# Fitting a minibinder to an ImmA/IrrE metallo-endopeptidase

The surface this binder covers runs from a largely hydrophobic stretch of the target's first helix, across exposed aromatic side chains, to a cluster of arginines near the C-terminus. The target is an ImmA/IrrE family metallo-endopeptidase from Pseudoglutamicibacter cumminsii, and the binder is an 82-residue protein with two helices. All structures and binding effects here are computed, and only experiments could confirm them.

Target sequence: MYLDQVIEMLDVKITRTPTVTGAWGEYDHAHRTIRLDPRLSGVPYTSTLAHELGHAAHGHTASTTVTEREADEYAAWLLIPFCRYMEAARAYDTVEAVAHEIGVLPGDIIRYAERLHHRRHTCVS

Starting binder: MKDLFDFLENSEDFAQYFLIEEAKEAKENFKILAKNSNKSEEEALKIAKEQIKALLEEFAKSGLVSEEAKEHLDKVIDEILE

Here is the predicted structure of the unmutated complex.
């Protein structure tokens, strides 16, 4: 839902080229360019792209514990629609099966589910 | 892991709470985005509002909120994202 809007608004260059660092993806703020390893496809591609969009949205220039966490949180927000999560979570009982049904990585599901757990705890109290 | 999946199924109160919190999160995330985009904060918040209202429509179609709650939430979303 949010992914296409974020890509359009940022107007960053997205390229399929080997990264300078050897990572699967990287964001170069000086050139406003996301580099994605050409071997990425399917779910790994979309998940890696969302992570790098998180860096771009925040204007990150370095990879630190804080900037990586911010990028991961933004990516989970971009990737997972609530209604699709609820349908998958009713149908399946493992993180891997839910992730497969939605088309994201298991780590994306874990972070999304932790956000919902926090909200439920807050709502009940 | 069971706890992460089971708690959301049938509560209209939680669905309303979730949507309000999602509007606040979208506000923050689109404001951050605007700082690094060619859009103003005002334009970004308008886009965020459109996305949250689309989510509200999905909640109503899925039966997670009543039509009465939908009307209330529509106004609350306007307030949050203005």

Each mutant is built on, and compared with, the best design so far, called the reference. Substitutions are always in the binder.

## The arginine cluster and the Arg32 rim

Q: Binder Phe7 rests on the target's Arg120, while Glu25 lies against Trp77 and Arg115 and forms salt bridges with Arg115 and Arg119. What does F7Y/E25D do?

A: The pair is predicted to be neutral, so the starting design remains the reference. Tyr7 only grazes the target. The shorter Asp25 gives up the packing but keeps both salt bridges, suggesting that the packing is dispensable.

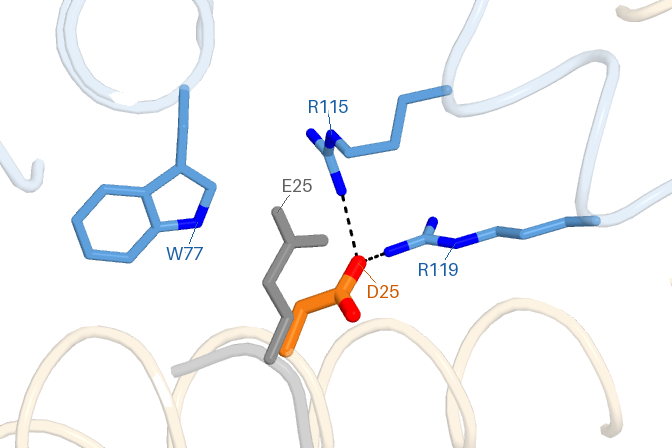
E25D beside the target's Trp77, Arg115 and Arg119, with the old side chain gray, the new one orange and target residues blue. Here and below, any dashes link polar atoms that lie close in one sampled model; the text goes by what most predictions agree on, which may be fewer bonds.

Q: Binder Leu4 has no steady contact. Asn36 hydrogen-bonds through its backbone to the target's Arg32, and both packs on Ala57 and bonds to its backbone. How does L4A/N36G fare?

A: Computed binding goes down. Ala4 also lacks a partner, and Gly36 keeps only the Arg32 bond. Losing the Ala57 contacts and putting flexible glycine in a helix are plausible costs, though neither substitution is isolated.

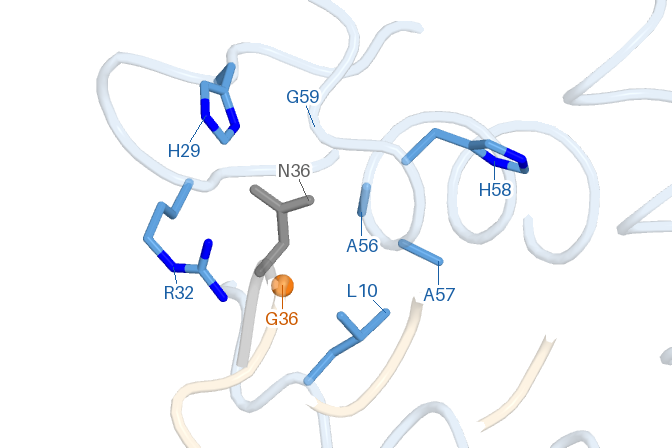
N36G near the target's Arg32, Ala57 and His58.

Q: Binder Glu21 leans on the target's Arg119, and Asn36 meets Arg32 and Ala57. What about E21Y/N36D?

A: This is predicted to weaken binding. The mutant has no reliably modelled placement, so its contacts cannot explain the result. Aspartate cannot donate a side-chain hydrogen bond as asparagine does, but Tyr21 could equally be responsible.

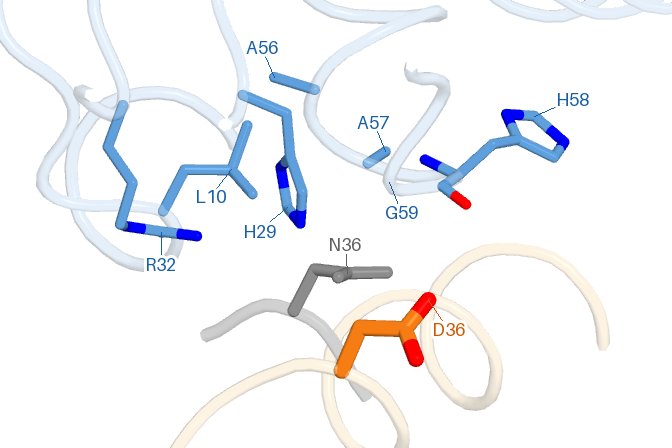
N36D, overlaid on the reference's pose, near the target's Arg32 and Ala57.

Q: What happens with E25N alone, at the binder glutamate that touches the target's Trp77, Arg115 and Arg119?

A: Computed binding holds steady, and the reference stays. Uncharged Asn25 only brushes these residues and forms no salt bridges. Binder Glu22 pairs with the same arginines, which may make a second acid unnecessary.

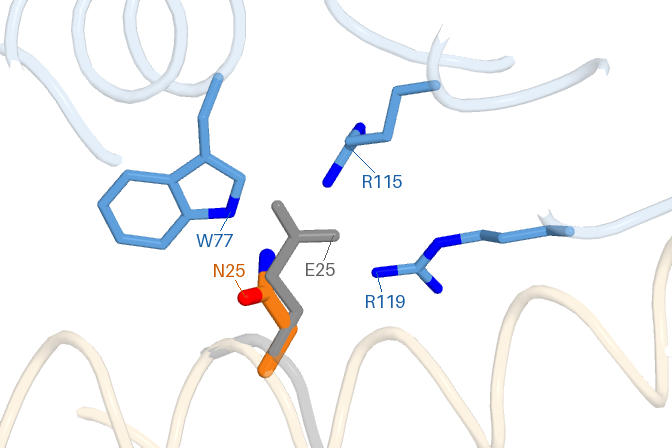
E25N with the target's Trp77, Arg115 and Arg119.

## Along the target's aromatics and first helix

Q: Binder Asn29 sits against the target's Tyr74 and Trp77, with a backbone hydrogen bond to Tyr74. What is the effect of N29K?

A: It is predicted to be beneficial, and this mutant becomes the reference. Lys29 keeps both ring contacts without the hydrogen bond. Its long hydrocarbon stem and positive tip may suit aromatic faces better than a short amide does.

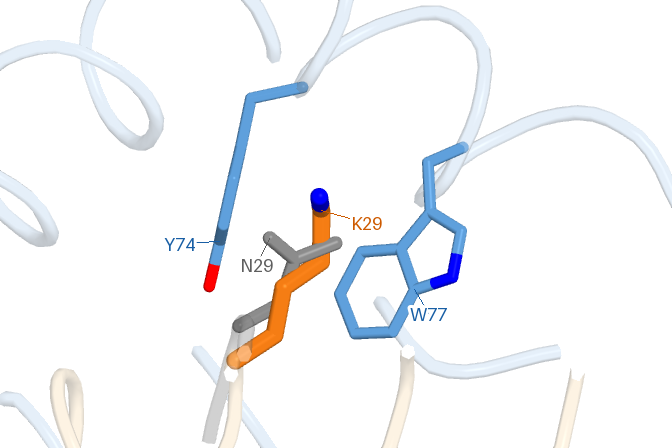
N29K against the target's Tyr74 and Trp77.

Q: Binder Phe14 covers the target's Arg119, Arg120 and Cys123. How does F14N compare?

A: The substitution is predicted to be neutral and is not kept. Asn14 merely skims Cys123, while the binder's N-terminal loop finds new contacts with the target's Phe82, Thr94 and Val98. That rearrangement might offset the missing ring.

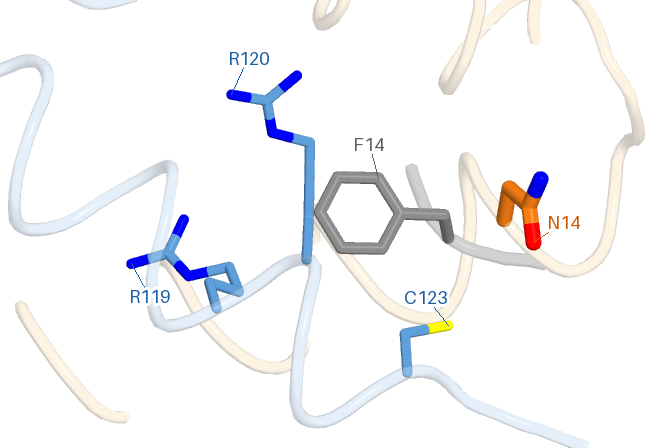
F14N near the target's Arg119, Arg120 and Cys123.

Q: Ser37, in the loop between the binder's helices, touches the target's Met9. What does S37M bring?

A: Computed binding drops. Met37 contacts the target's Leu10 instead, and binder Asn36 loses its backbone bond to Arg32. The bulkier side chain may unsettle the end of the helix.

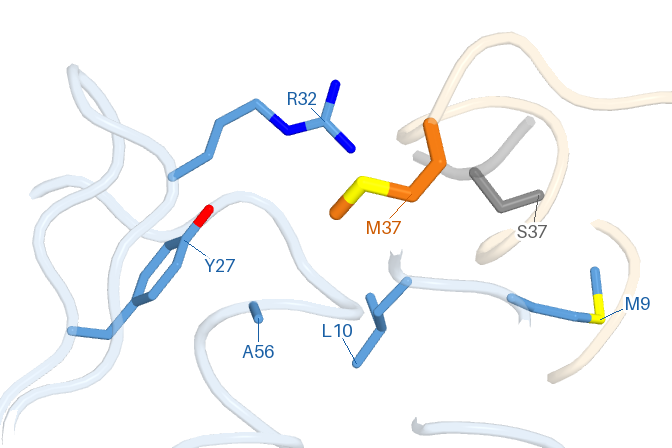
S37M near the target's Met9, Leu10 and Arg32.

Q: Ile52, on the binder's second helix, just reaches the target's Tyr2. What follows from I52V?

A: Predicted binding is essentially unchanged, and the reference stands. Val52 makes the same glancing contact, so the missing methyl group probably matters little here.

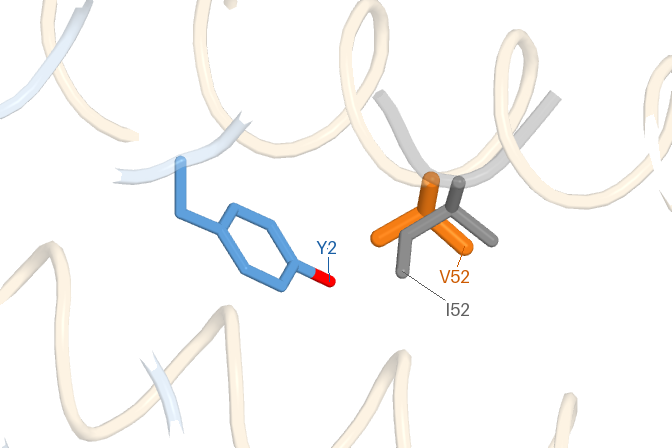
I52V beside the target's Tyr2.

Q: Binder Phe30 nestles among the target's Tyr2, Met9 and Trp77, and Glu58 touches Cys83. How does F30R/E58R perform?

A: The pair is predicted to be deleterious. Arg58 keeps Cys83 and adds a salt bridge to the target's Glu87. Arg30 retains Trp77 and hydrogen-bonds to Gln5, but leaves Tyr2 and Met9. The new polar contacts may not repay that lost hydrophobic packing, although the two effects cannot be separated.

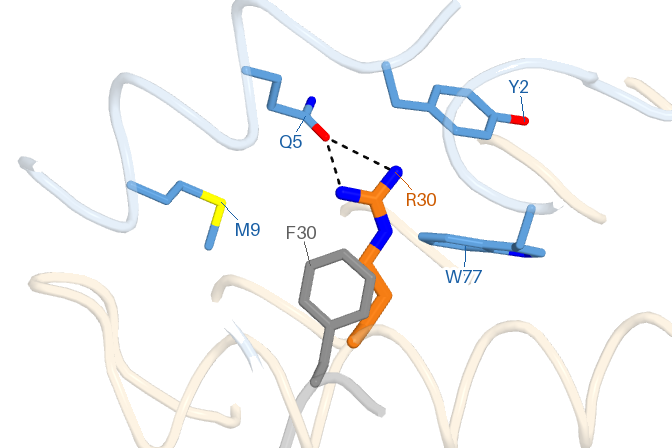
F30R among the target's Tyr2, Gln5, Met9 and Trp77.

Q: Binder Leu33 fits between the target's Val6, Met9, Leu10 and Ala57. What does L33I do?

A: It is predicted to weaken binding. Ile33 keeps the first three partners but trades Ala57 for Tyr74. Leucine and isoleucine are isomers, so shape is the likely issue: branching next to the backbone may suit this pocket and the helix less well.

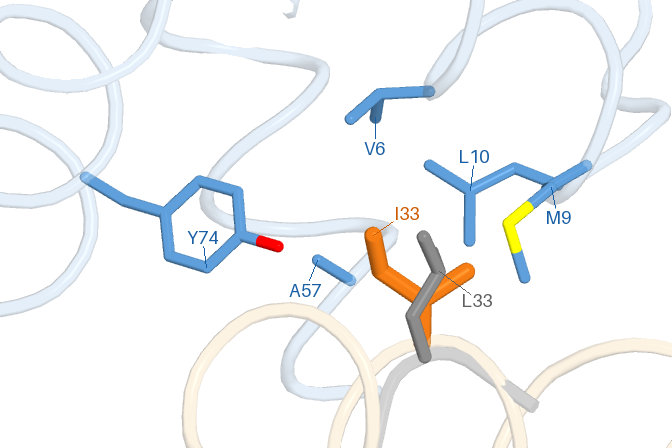
L33I with the target's Val6, Met9, Leu10, Ala57 and Tyr74.

## The Phe82 patch and the interface edges

Q: Binder Leu8 contacts the target's Phe82 and Met86, and Phe59 also lies on Phe82. What comes of L8N/F59L?

A: Computed binding goes up, and both substitutions join the reference. Asn8 has no steady partner, while Leu59 touches Phe82 and Cys83. The binder's N-terminal loop shifts, with Leu4 now meeting the target's Tyr85 and Ala113, and Phe5 meeting Ala89. Either that shift or the fit of Leu59 could explain the gain.

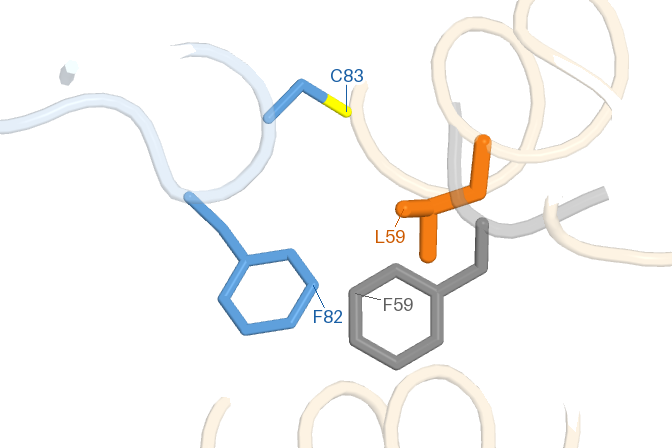
F59L against the target's Phe82 and Cys83.

Q: Binder Phe14 now rests on the target's Phe82, Leu116 and Arg120, while Asn36 still meets Arg32 and Ala57. What about F14L/N36Q?

A: Together they are predicted to be neutral, leaving the reference as it is. Leu14 makes only faint contact with Arg120. Gln36 keeps the Arg32 bond and, though no longer bonded to Ala57, spreads over Ala57, His58 and Gly59. A loss at one site could be masking a gain at the other.

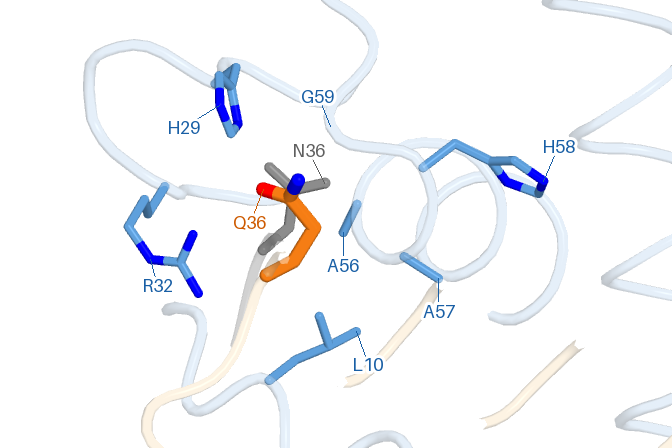
N36Q near the target's Arg32, Ala57, His58 and Gly59.

Q: With binder Phe14 on the target's Phe82, Leu116 and Arg120, and Lys29 on Tyr74 and Trp77, how does F14A/K29A fare?

A: Computed binding falls. Ala14 loses steady contact. Ala29 still touches both rings and bonds to Tyr74 through its backbone, but offers far less surface. Since position 14 has tolerated other replacements, losing the lysine is a plausible cause, though not an isolated one.

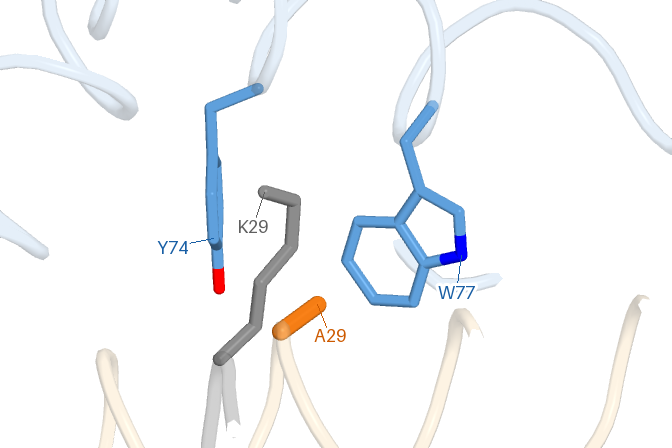
K29A against the target's Tyr74 and Trp77.

Q: Binder Asn38 shares a backbone-to-backbone hydrogen bond with the target's Met9. What is the result of N38I?

A: Predicted binding stays level, so Asn38 remains. Ile38 preserves the bond, which needs no particular side chain, and adds packing on Met9 and Asp11. Hydrophobic contact beside a charged residue may be worth little.

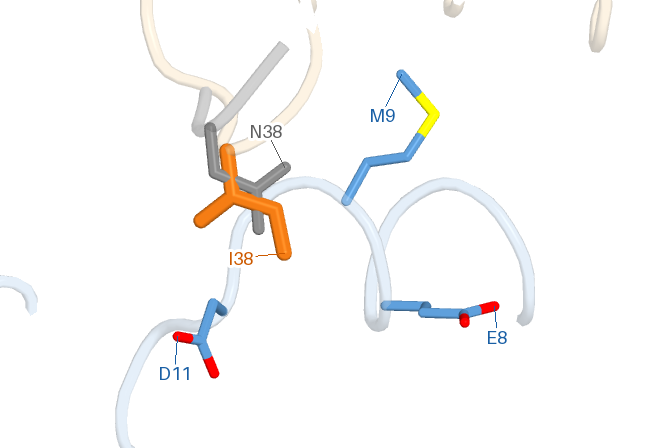
N38I near the target's Glu8, Met9 and Asp11.

Q: Binder Ala15 has no lasting contact with the target. What does A15Q change?

A: It is predicted to be neutral and is not carried forward. Gln15 only brushes the target's Phe82, probably too lightly to matter.

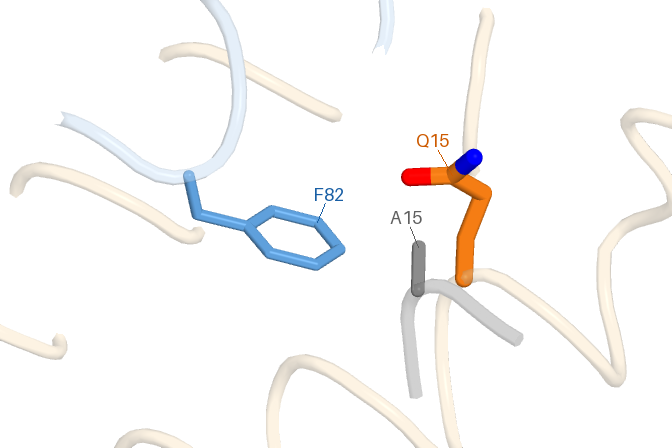
A15Q beside the target's Phe82.

## The binder's N-terminal loop and helix faces

Q: Binder Met1 touches the target's Val95, and Gln51 lies on Tyr2 and Gln5. How does M1Y/Q51Y compare?

A: The pair is predicted to be deleterious. Tyr1 keeps Val95, while Tyr51 packs on and hydrogen-bonds to Tyr2 but leaves Gln5. Binder Leu4 also loses its bond to the target's Tyr85. Either new ring might disturb its neighbors, but the contacts do not single one out.

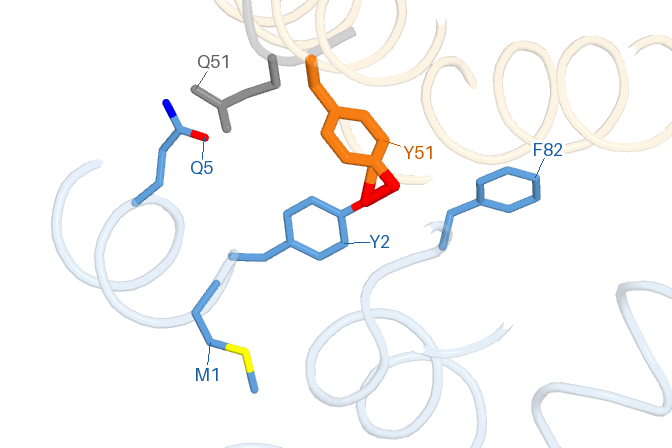
Q51Y near the target's Met1, Tyr2, Gln5 and Phe82.

Q: Binder Leu4 has a backbone bond to the target's Tyr85 and packs on Ala113, while Phe7 touches Met86. What happens with L4A/F7I?

A: Computed binding scarcely moves, and the reference is retained. Ala4 has no steady contact, and Ile7 just grazes the target's Arg120. This loop changes partners from mutant to mutant, so its individual contacts probably count for little.

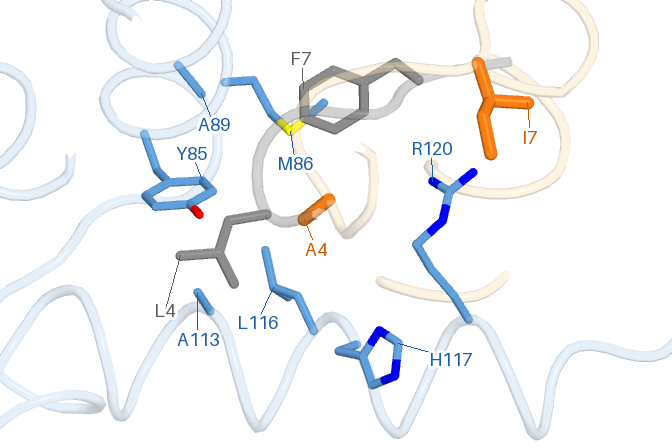
L4A/F7I near the target's Tyr85, Met86, Ala113 and Arg120.

Q: Binder Asp3 lightly touches the target's His117, and Phe30 spans Tyr2, Met9 and Trp77. What does D3Q/F30L do?

A: This is predicted to weaken binding. Gln3 has no steady partner, and Leu30 reaches only Trp77. Like Arg30, it gives up Tyr2 and Met9, suggesting that this site needs a broad ring, although both replacements come with a second substitution.

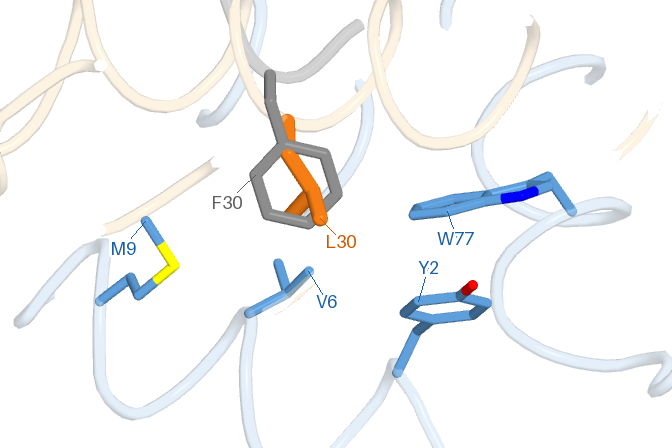
F30L among the target's Tyr2, Val6, Met9 and Trp77.

Q: Binder Tyr17 lies on the target's Arg119 and Cys123, and Asn36 meets Arg32 and Ala57. How does Y17Q/N36Q turn out?

A: The pair is predicted to strengthen binding and becomes the reference. Gln17 makes no steady contact, while Gln36 again keeps the Arg32 bond and covers Ala57, His58 and Gly59. Its longer reach may help, but N36Q is predicted to be neutral alongside F14L, so neither substitution earns the credit alone.

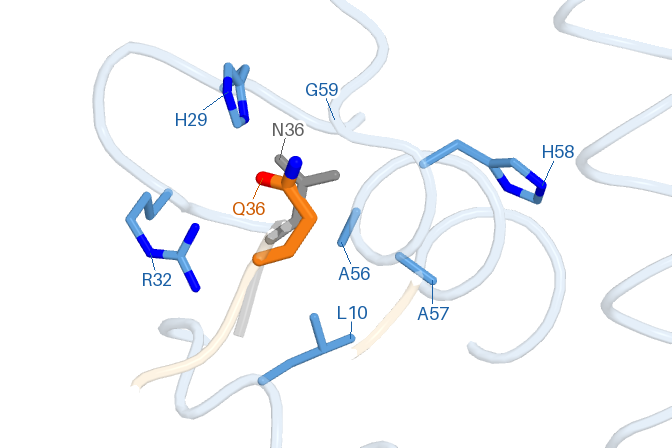
N36Q with the target's Arg32, Ala57, His58 and Gly59.

## The whole interface

That mutant is the best design overall. It carries L8N/Y17Q/N29K/N36Q/F59L, has a confidently modelled interface, and is predicted to bind far better than the starting design.

Final binder: MKDLFDFNENSEDFAQQFLIEEAKEAKEKFKILAKQSNKSEEEALKIAKEQIKALLEELAKSGLVSEEAKEHLDKVIDEILE

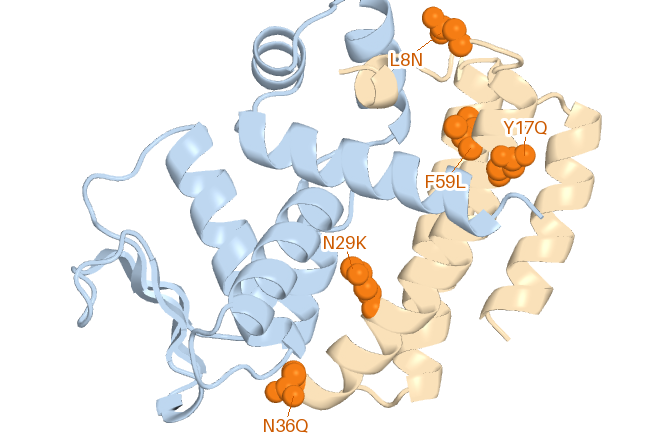
The final complex, with the target pale blue, the binder pale orange and side chains that differ from the start as orange spheres.

The predictions favor a closely fitted hydrophobic center: binder Phe30 across the target's Tyr2, Met9 and Trp77, and Leu33 among Val6, Met9, Leu10 and Ala57. Beside it, they favor lysine at binder position 29, against the target's Tyr74 and Trp77. They also support an uncharged amide at 36 for the Arg32 and Ala57 rim, a small residue at 37, and leucine at 59 against Phe82, though the evidence for 36 and 59 comes from paired substitutions.

Binder Phe18 on the target's Phe82 and Leu116, and Glu22 paired with Arg115 and Arg119, are part of the modelled interface but are never varied. Binder positions 15, 25, 38 and 52 look tolerant, and the best design has polar residues at 8 and 17.

The changes to avoid, on these predictions, are isoleucine at 33 and methionine at 37. With less certainty, the same goes for replacing the ring at 30, alanine at 29, glycine or aspartate at 36, and added tyrosines at 1, 21 or 51.